# Side-chain changes in a minibinder against an IclR family regulator

A proline sits in a helical stretch of the target, its nonpolar ring available to a binding partner. Leucines lie beside it, with acidic residues toward one end of the site and basic residues toward the other. The target is an IclR family transcriptional regulator, possibly only part of the full protein, and the binder is a helical miniprotein of 65 residues. Every structure and binding effect described here comes from computational prediction, not from an experiment.

Target sequence: MAKDPDYRSNSLLRGLSILECFNDSNPEMTLSAIAEAIAVTSSAAYRFVVTLEREGYLTRKDNRYRLAPRVMDLGYRYLASLDVYDIARLPADALRNETGFTVHVSVLEGCEIIYVYRALSDRAMVSNVPIGSRLPAFSTTMGRLLLSDLPEDELDRRFADYTFAPISASAPASLEDLKPLLLKDRARGYVAHRSHLATGTVSIAAPLVSRHGHYVGAMNLSGHESQLQITPELIQRVQDVAANISEML

Starting binder sequence: LPYLGGTPEARRRKAAKEQLYASKQYYKEADYLKKKDGGKHAEIYEEVMEISQKAIDALEEYLAQ

A model of the two together, with the target as the first chain:
């Protein structure tokens, strides 16, 4: 049903698209700018914008609109429903305190990871990824682990029309090249390497596993290569913390 | 509800048996794909086989006790 265009509400889609127009580069928009962004007339956009304002999702000042704080409620409702988020927070903080490095927790959606928690270190030199941010799963240690749990037919479906951005010479450029790496990641049970996206960042990721044996999230330890040395002992420590979290899932 | 049956030792042995099975499957799959792939990713598949064989050996030793 969700993939049948005849069953989709264009009005709902347009309302959601308006909310998605706002970001750190464009925190305020006029009606005409919003209309242009969603490819409709200002008259057509007006009824959606007024509705969103009345429902508390947009605020208006001096003929400019902004996201309203009520938008945070939707994000929080999502996080509050995640066992991974609820259970992993304190162990992630403890690992950050123990090691002095940033710890992230993420979940998989489509071909991307979503960061759902971050225990930030004083040493956070290269990462500015806020909670709720998305990254290409194939390009991160956590994303590689999460993808490694998917059966082949699911990988084929998710990546059918996917474009692998050429982010580095060592990054996989196709699903055909990614699949052998995912089998290795799954067999090893962790991923540890330099970030393909953030130059100089290294990380160690371990899976958060449900009682049914499925990867429902991932946790990493992250820092600059001049400070974080990947050792078997550190890998084992990250895996142990992830396993302790997993026992509570 | 994380620990619904058996002693801790029995649970560890069950988990080890499951991991042994999985490791054998990773080895077989890598061997198959290496041949099917015409050798294109042979080094990666050989690494998977090595990782899996080490796990198999360790788990069989544990379970033999």
């Amino acid at each position: 049903m969700a993939k049948d265009p005849d069953y989709r509400s264009n009005s709902l889609l347009r309302g959601l698209s308006i909310l998605e127009c706002f970001n750190d580069s464009n925190p305020e928009m006029t009606l005409s700018a919003i209309a242009e962004a969603i490819a409709v007339t200002s008259s057509a956009a007006y009824r959606f914008v007024v509705t969103l304002e009345r429902e508390g999702y947009l605020t208006r000042k001096d003929n400019r609109y902004r996201l309203a704080p009520r938008v945070m409620d939707l994000g929080y409702r999502y996080l509050a429903s995640l066992d991974v988020y609820d259970i992993a927070r304190l162990p992630a903080d403890a690992l950050r305190n123990e090691t002095g490095f940033t710890v992230h927790v993420s979940v998989l959606e489509g071909c991307e990871i979503i960061y759902v928690y971050r225990a930030l270190s004083d040493r956070a030199m290269v990462s500015n990824v806020p909670i709720g941010s998305r990254l290409p799963a194939f390009s991160t240690t956590m994303g590689r682990l999460l993808l490694s749990d998917l059966p082949e037919d699911e990988l084929d479906r998710r990546f059918a029309d996917y474009t692998f951005a050429p982010i580095s010479a060592s990054a996989p450029a196709s699903l055909e090249d990614l699949k052998p790496l995912l089998l290795k990641d799954r067999a090893r049970g962790y991923v540890a390497h330099r970030s393909h996206l953030a130059t100089g960042t290294v990380s160690i990721a371990a899976p958060l596993v449900s009682r049914h044996g499925h990867y429902v999230g991932a946790m990493n330890l992250s820092g600059h290569e001049s400070q974080l040395q990947i050792t078997p002992e550190l890998i084992q420590r990250v895996q142990d913390v992830a396993a302790n979290i997993s026992e509570m899932l | 509800l994380p620990y619904l049956g058996g002693t801790p030792e029995a649970r560890r042995r069950k988990a080890a048996k499951e991991q042994l099975y999985a490791s054998k499957q990773y080895y077989k799959e890598a061997d198959y794909l290496k041949k099917k792939d015409g050798g294109k990713h042979a080094e990666i598949y050989e690494e998977v086989m090595e990782i899996s064989q080490k796990a198999i050996d360790a788990l069989e030793e544990y379970l033999a006790q």

The proline is target P180. In the starting model, binder H41, I44 and Y45 surround it, while binder V48 lies against target L183 and K184. Binder Y26 and I51 reach the end of the site around target A187, and binder K40 forms a salt bridge with target E176 at the opposite end.

Each variant is built on the best design so far, called the template, and compared with it. The starting binder is the first template.

## Variant 1: A30E and I44L

Binder A30, in helix 1, only grazes target L183. Binder I44, in helix 2, rests against target P180 and L181. The pair A30E and I44L is evaluated for its effect on binding, and the predicted call is strongly unfavorable.

The variant has no reliable placement on the target, so its contacts cannot be read. Glutamate would bring bulk and charge next to a leucine, while leucine at 44 keeps the volume of isoleucine but moves its branch point. Either could spoil the fit, and the pair does not separate them. Neither is kept.

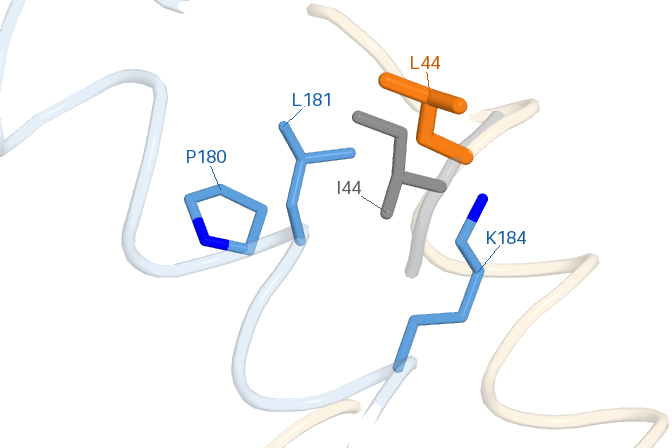
I44L in the variant overlaid on the template's pose, with the old side chain in gray, the new one in orange and target P180, L181 and K184 in blue. In every panel, a dashed line is a polar contact in that particular model; the text goes by what most predictions agree on, which may be fewer bonds.

## Variant 2: D37E

Binder D37, in helix 1, lies close to target E176, which is also negatively charged. D37E keeps the charge and adds one methylene group. The predicted binding call is a large loss.

No dependable bound arrangement emerges. A longer acid might bring the like charges closer in this template, but no modelled contact confirms that, and the size of the loss is unexplained. The template keeps D37.

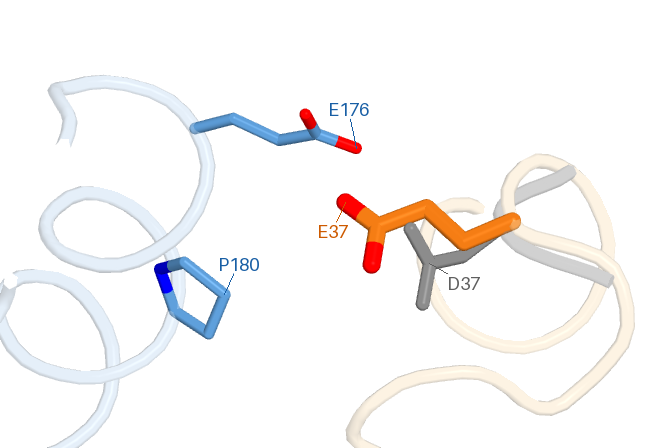
D37E superposed on the template's pose, near target E176 and P180.

## Variant 3: Y26D

Binder Y26, in helix 1, hydrogen-bonds to target R186 and lies against both R186 and A187. Set against the template, the Y26D variant is predicted to be a much weaker binder.

Its position on the target is uncertain. An aspartate near an arginine looks attractive by charge, but it is far shorter than tyrosine and has no ring. It probably can neither reach the same hydrogen-bond partner nor cover the same surface. Y26 stays.

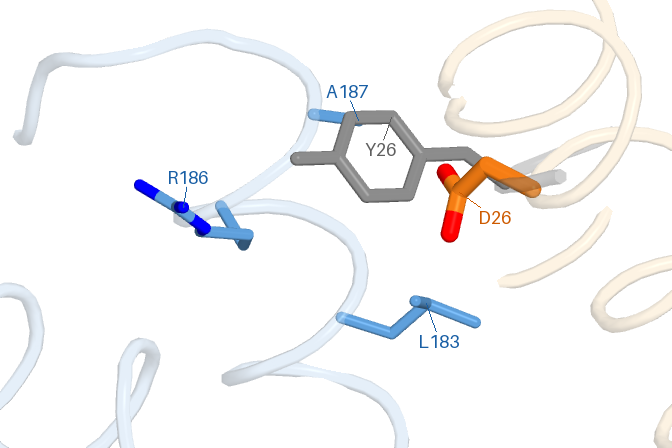
Y26D laid onto the template's pose, with target L183, R186 and A187.

## Variant 4: H41T and Y45V

Binder H41, in the loop between the helices, touches target E176 and P180 and hydrogen-bonds to D177. Binder Y45, in helix 2, covers target P180 and L183. H41T with Y45V yields a binder expected to grip the target far less firmly than the template.

The prediction does not settle on a complex. Both rings give way to short, branched side chains, which would likely leave much of the proline uncovered and put D177 out of reach. The share due to each change is unknown, and both are dropped.

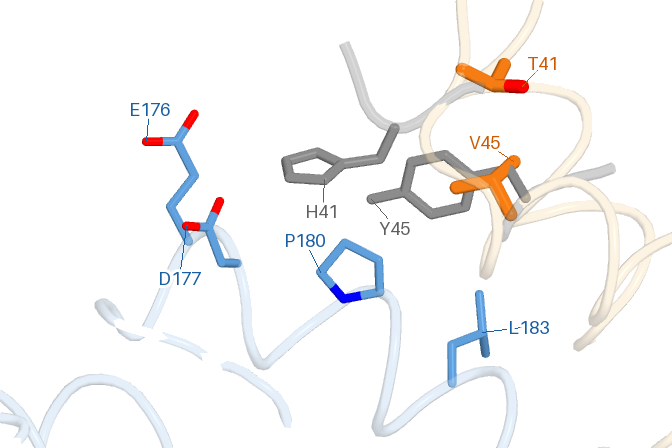
H41T and Y45V overlaid on the template's pose, facing target E176, D177, P180 and L183.

## Variant 5: Y45W

Y45W puts a larger aromatic group where binder Y45 meets target P180 and L183. In this variant, the modelled association with the target is much weaker than in the template.

There is no trustworthy pose to inspect. Aromatic rings often stack well on proline, but the fused rings of tryptophan may be too wide for this space, and they present their polar group in a different place. The change is discarded.

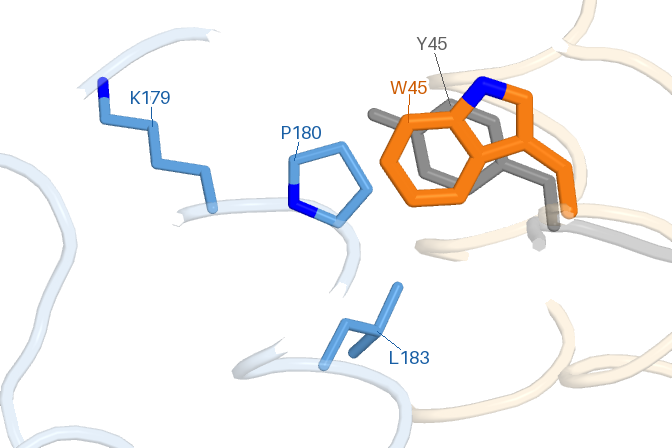
Y45W superposed on the template's pose, beside target K179, P180 and L183.

## Variant 6: I44Y

Binder I44 makes compact nonpolar contact with target P180 and L181, and I44Y replaces it with a long aromatic side chain. Predicted affinity after I44Y stands far below that of the template.

The variant cannot be docked with confidence. Crowding is a plausible cause, since a rigid ring needs more room than isoleucine and could hold binder helix 2 away from the target. I44 remains.

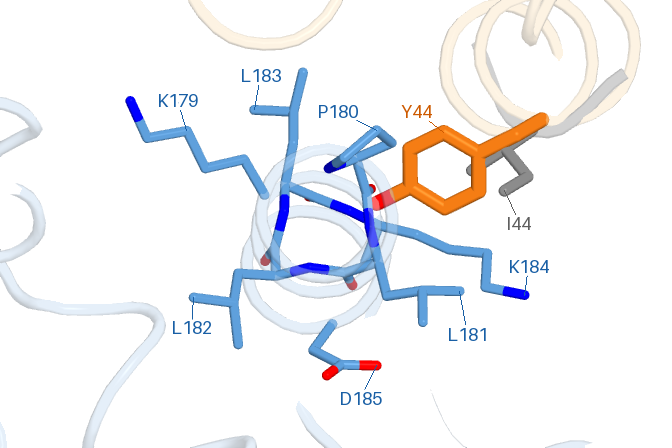
I44Y laid onto the template's pose, among target residues K179 through D185.

## Variant 7: H41N

H41N alters only the binder's loop histidine, which contacts target E176 and P180 and hydrogen-bonds to D177. The computed call on binding is strongly unfavorable.

No convincing complex is obtained. Asparagine can donate a hydrogen bond, but it is smaller than histidine and lacks a ring to lay against the proline. Polarity alone therefore seems insufficient here, and the template keeps H41.

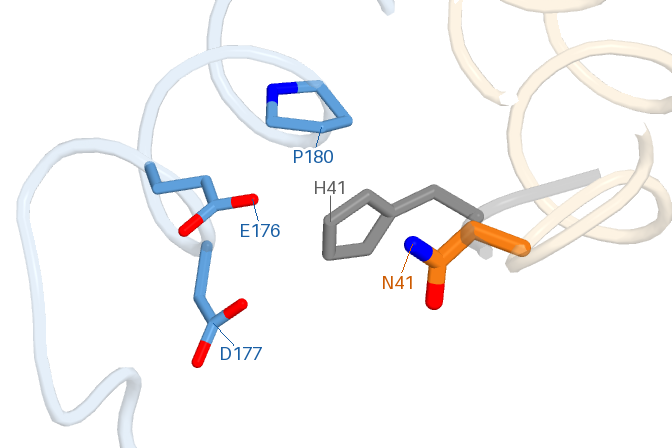
H41N overlaid on the template's pose, next to target E176, D177 and P180.

## Variant 8: I44M and E47M

Binder I44 sits on target P180 and L181. One turn along helix 2, binder E47 lies against target K184 and forms salt bridges with K184 and R188. The predicted binding call for I44M with E47M is a large loss.

The binding geometry is unresolved. Methionine at 47 cannot form a salt bridge, and at 44 it trades a compact branched shape for a flexible chain. Either or both could be responsible, and neither is carried forward.

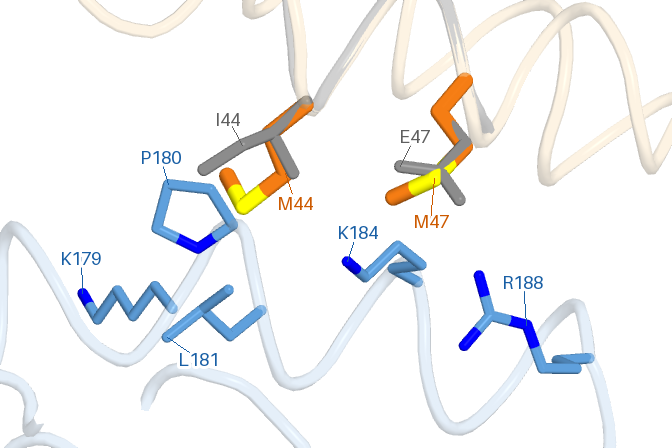
I44M and E47M superposed on the template's pose, with target K179, P180, L181, K184 and R188.

## Variant 9: H41Q and E47L

These changes touch both charged ends of the site: binder H41 hydrogen-bonds to target D177, and binder E47 pairs with target K184 and R188. Set against the template, the H41Q and E47L variant is predicted to be a weaker binder.

Its placement is also in doubt. Glutamine, like threonine and asparagine, offers hydrogen bonding without the histidine ring. Leucine could touch the carbon chain of K184 but cannot complement its charge. The two effects cannot be told apart, and the template is unchanged.

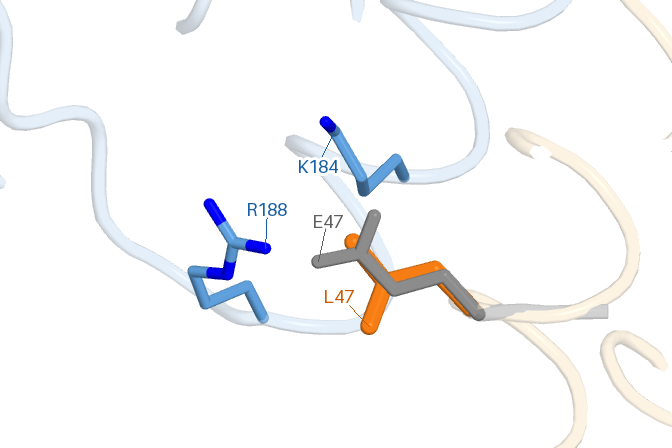
E47L laid onto the template's pose, near target K184 and R188.

## Variant 10: Y45F

Y45F removes just the hydroxyl from the binder ring that covers target P180 and L183. It yields a binder expected to grip the target less firmly than the template.

The loss is milder than with tryptophan, though again no pose is reliable. Keeping the ring's shape may preserve part of the fit. Y45 shows no hydrogen bond to the target, so the contacts do not explain why its hydroxyl matters. Tyrosine is retained.

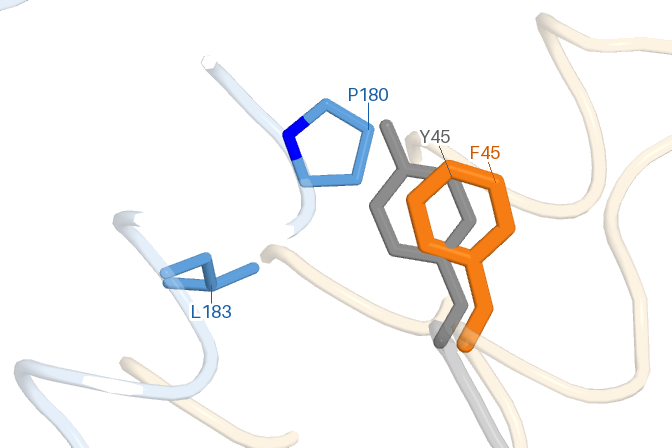
Y45F overlaid on the template's pose, against target P180 and L183.

## Variant 11: I51V

Binder I51, farther along helix 2, nestles against target A187 and R188. I51V shortens it by one carbon. The modelled association with the target is much weaker than in the template.

The variant finds no well-defined position. Because alanine protrudes so little, the binder may need the full length of isoleucine to close the gap. Valine is also less favorable in a helix. I51 stays.

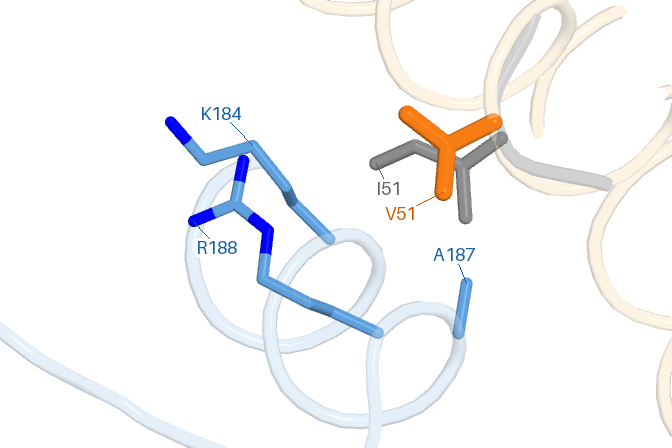
I51V superposed on the template's pose, with target K184, A187 and R188.

## Variant 12: A30L

A30L places a larger nonpolar side chain where binder A30 lightly brushes target L183. Predicted affinity after A30L stands far below that of the template.

No credible bound structure results. Leucine matches the chemistry of L183, so lack of room is the likelier problem. That would also fit the earlier variant containing A30E, although it carried a second change. Alanine is kept.

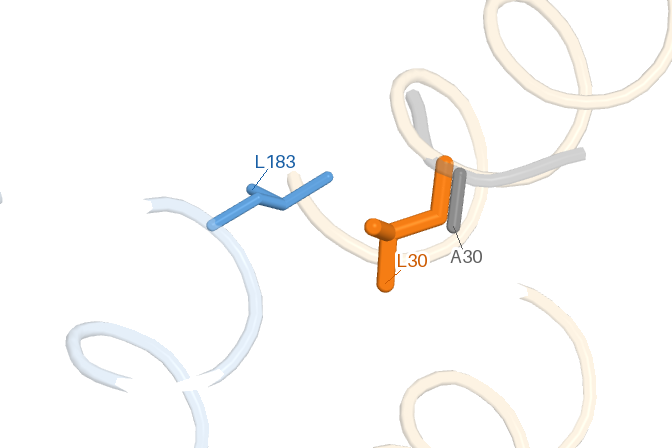
A30L laid onto the template's pose, beside target L183.

## Variant 13: Q19R

Binder Q19, in helix 1, has no persistent contact with the target. Q19R adds a positive charge there, and the computed call on binding is favorable.

R19 makes no lasting contact either, and elsewhere binder E47 loses its salt bridge with target R188. The contacts do not account for the gain. An indirect effect on the helix or on overall charge is possible. Q19R enters the template.

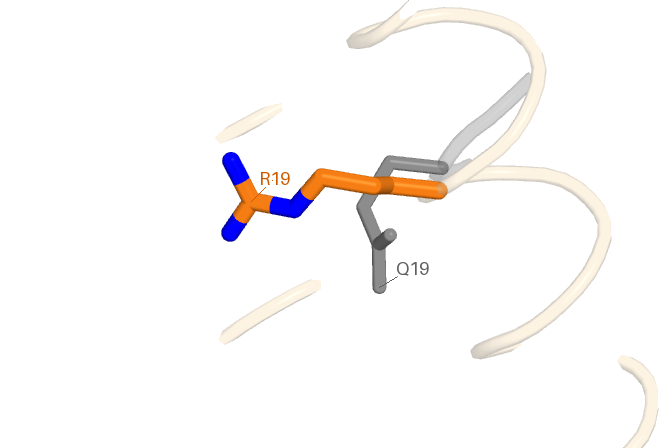
Q19R, with no target residue close enough to be drawn.

## Variant 14: E18R

Binder E18, next to R19 in helix 1, also lacks a steady partner on the target. E18R reverses its charge. The predicted binding call against the Q19R template is a gain.

R18 likewise stays out of regular contact, so no direct interaction explains the result. Both this change and Q19R make the binder more positive, which could help at long range with the target's acidic residues, but that is only an inference. The template now carries R18 and R19.

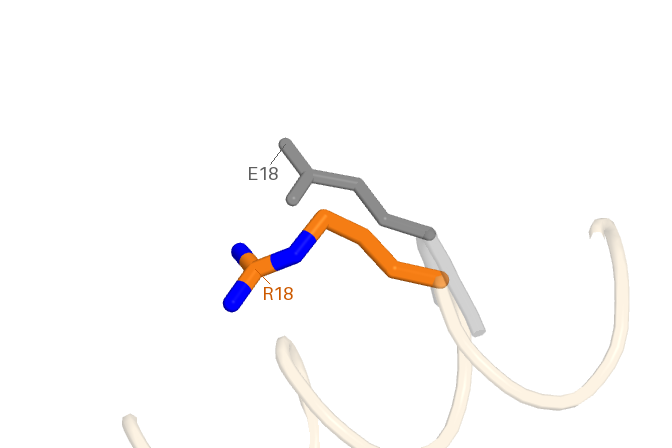
E18R, with no target residue near enough to appear.

## Variant 15: E29K and D37E

Binder E29, in helix 1, leans on target L183. Binder D37 has no consistent target contact in the current template. Set against that template, the E29K and D37E variant is predicted to be a stronger binder.

K29 keeps the contact with L183 and adds a salt bridge to target E152, while E37 engages nothing steadily. Lysine suits the spot, with a carbon chain for the leucine and a positive tip for the glutamate. The new bridge is a plausible source of the gain, but E29K is not tested alone. D37E, strongly unfavorable by itself in the starting binder, is accommodated in this combination, so its effect may depend on context. Both changes are kept.

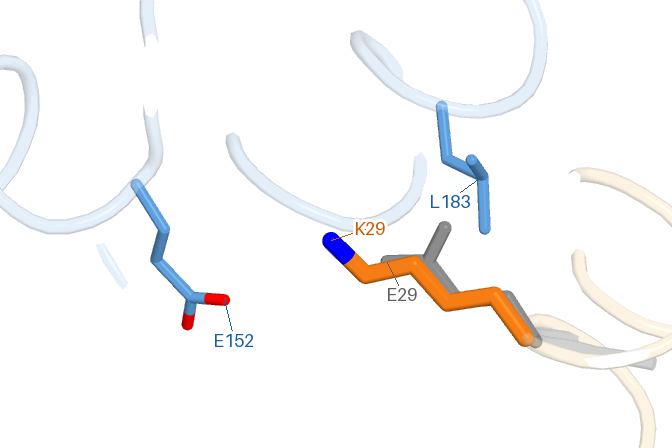
E29K with target E152 and L183.

## The resulting design

The best design carries E18R, Q19R, E29K and D37E. It is predicted to bind far better than the starting binder, and its interface is modelled with confidence. The original nonpolar contacts persist, and binder I44 and I51 now also touch target K184.

Final binder sequence: LPYLGGTPEARRRKAAKRRLYASKQYYKKADYLKKKEGGKHAEIYEEVMEISQKAIDALEEYLAQ

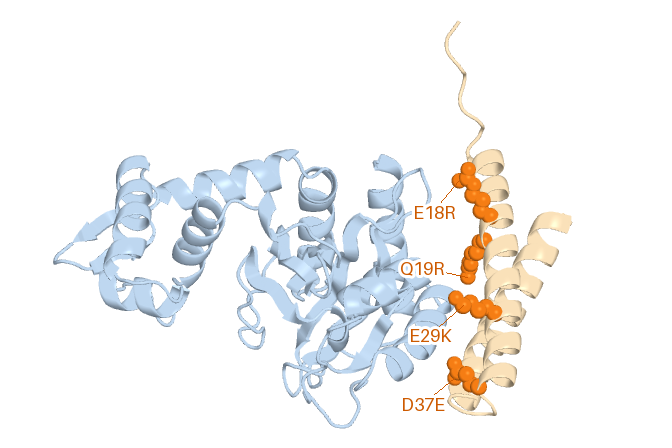
The whole final complex, with the target in pale blue, the binder in pale orange and the side chains that differ from the start as orange spheres.

## What this target wants from a binder

The predictions favor a closely fitted cover over target P180, L181, L183 and A187. On the binder, that means histidine at 41 to touch the proline and hydrogen-bond to target D177, isoleucine at 44 and 51, and tyrosine at 45. Tyrosine at 26 supplies both packing and a hydrogen bond at target R186, and position 30 appears to need a small side chain. Binder V48 also belongs to this core, though it is never varied.

Around the core, the models favor complementary charges: binder K29 with target E152, K40 with E176, and E47 with K184. This evidence is less direct, since K40 is never changed and positions 29 and 47 change only alongside others. Arginines at binder positions 18 and 19 improve predicted binding without steady contact.

The predictions argue against added bulk at binder positions 30, 44 and 45, shorter side chains at 26, 41 and 51, and probably nonpolar replacements for E47. Even I51V and Y45F lower predicted affinity, so the models favor preserving the core's exact shapes and making changes outside it.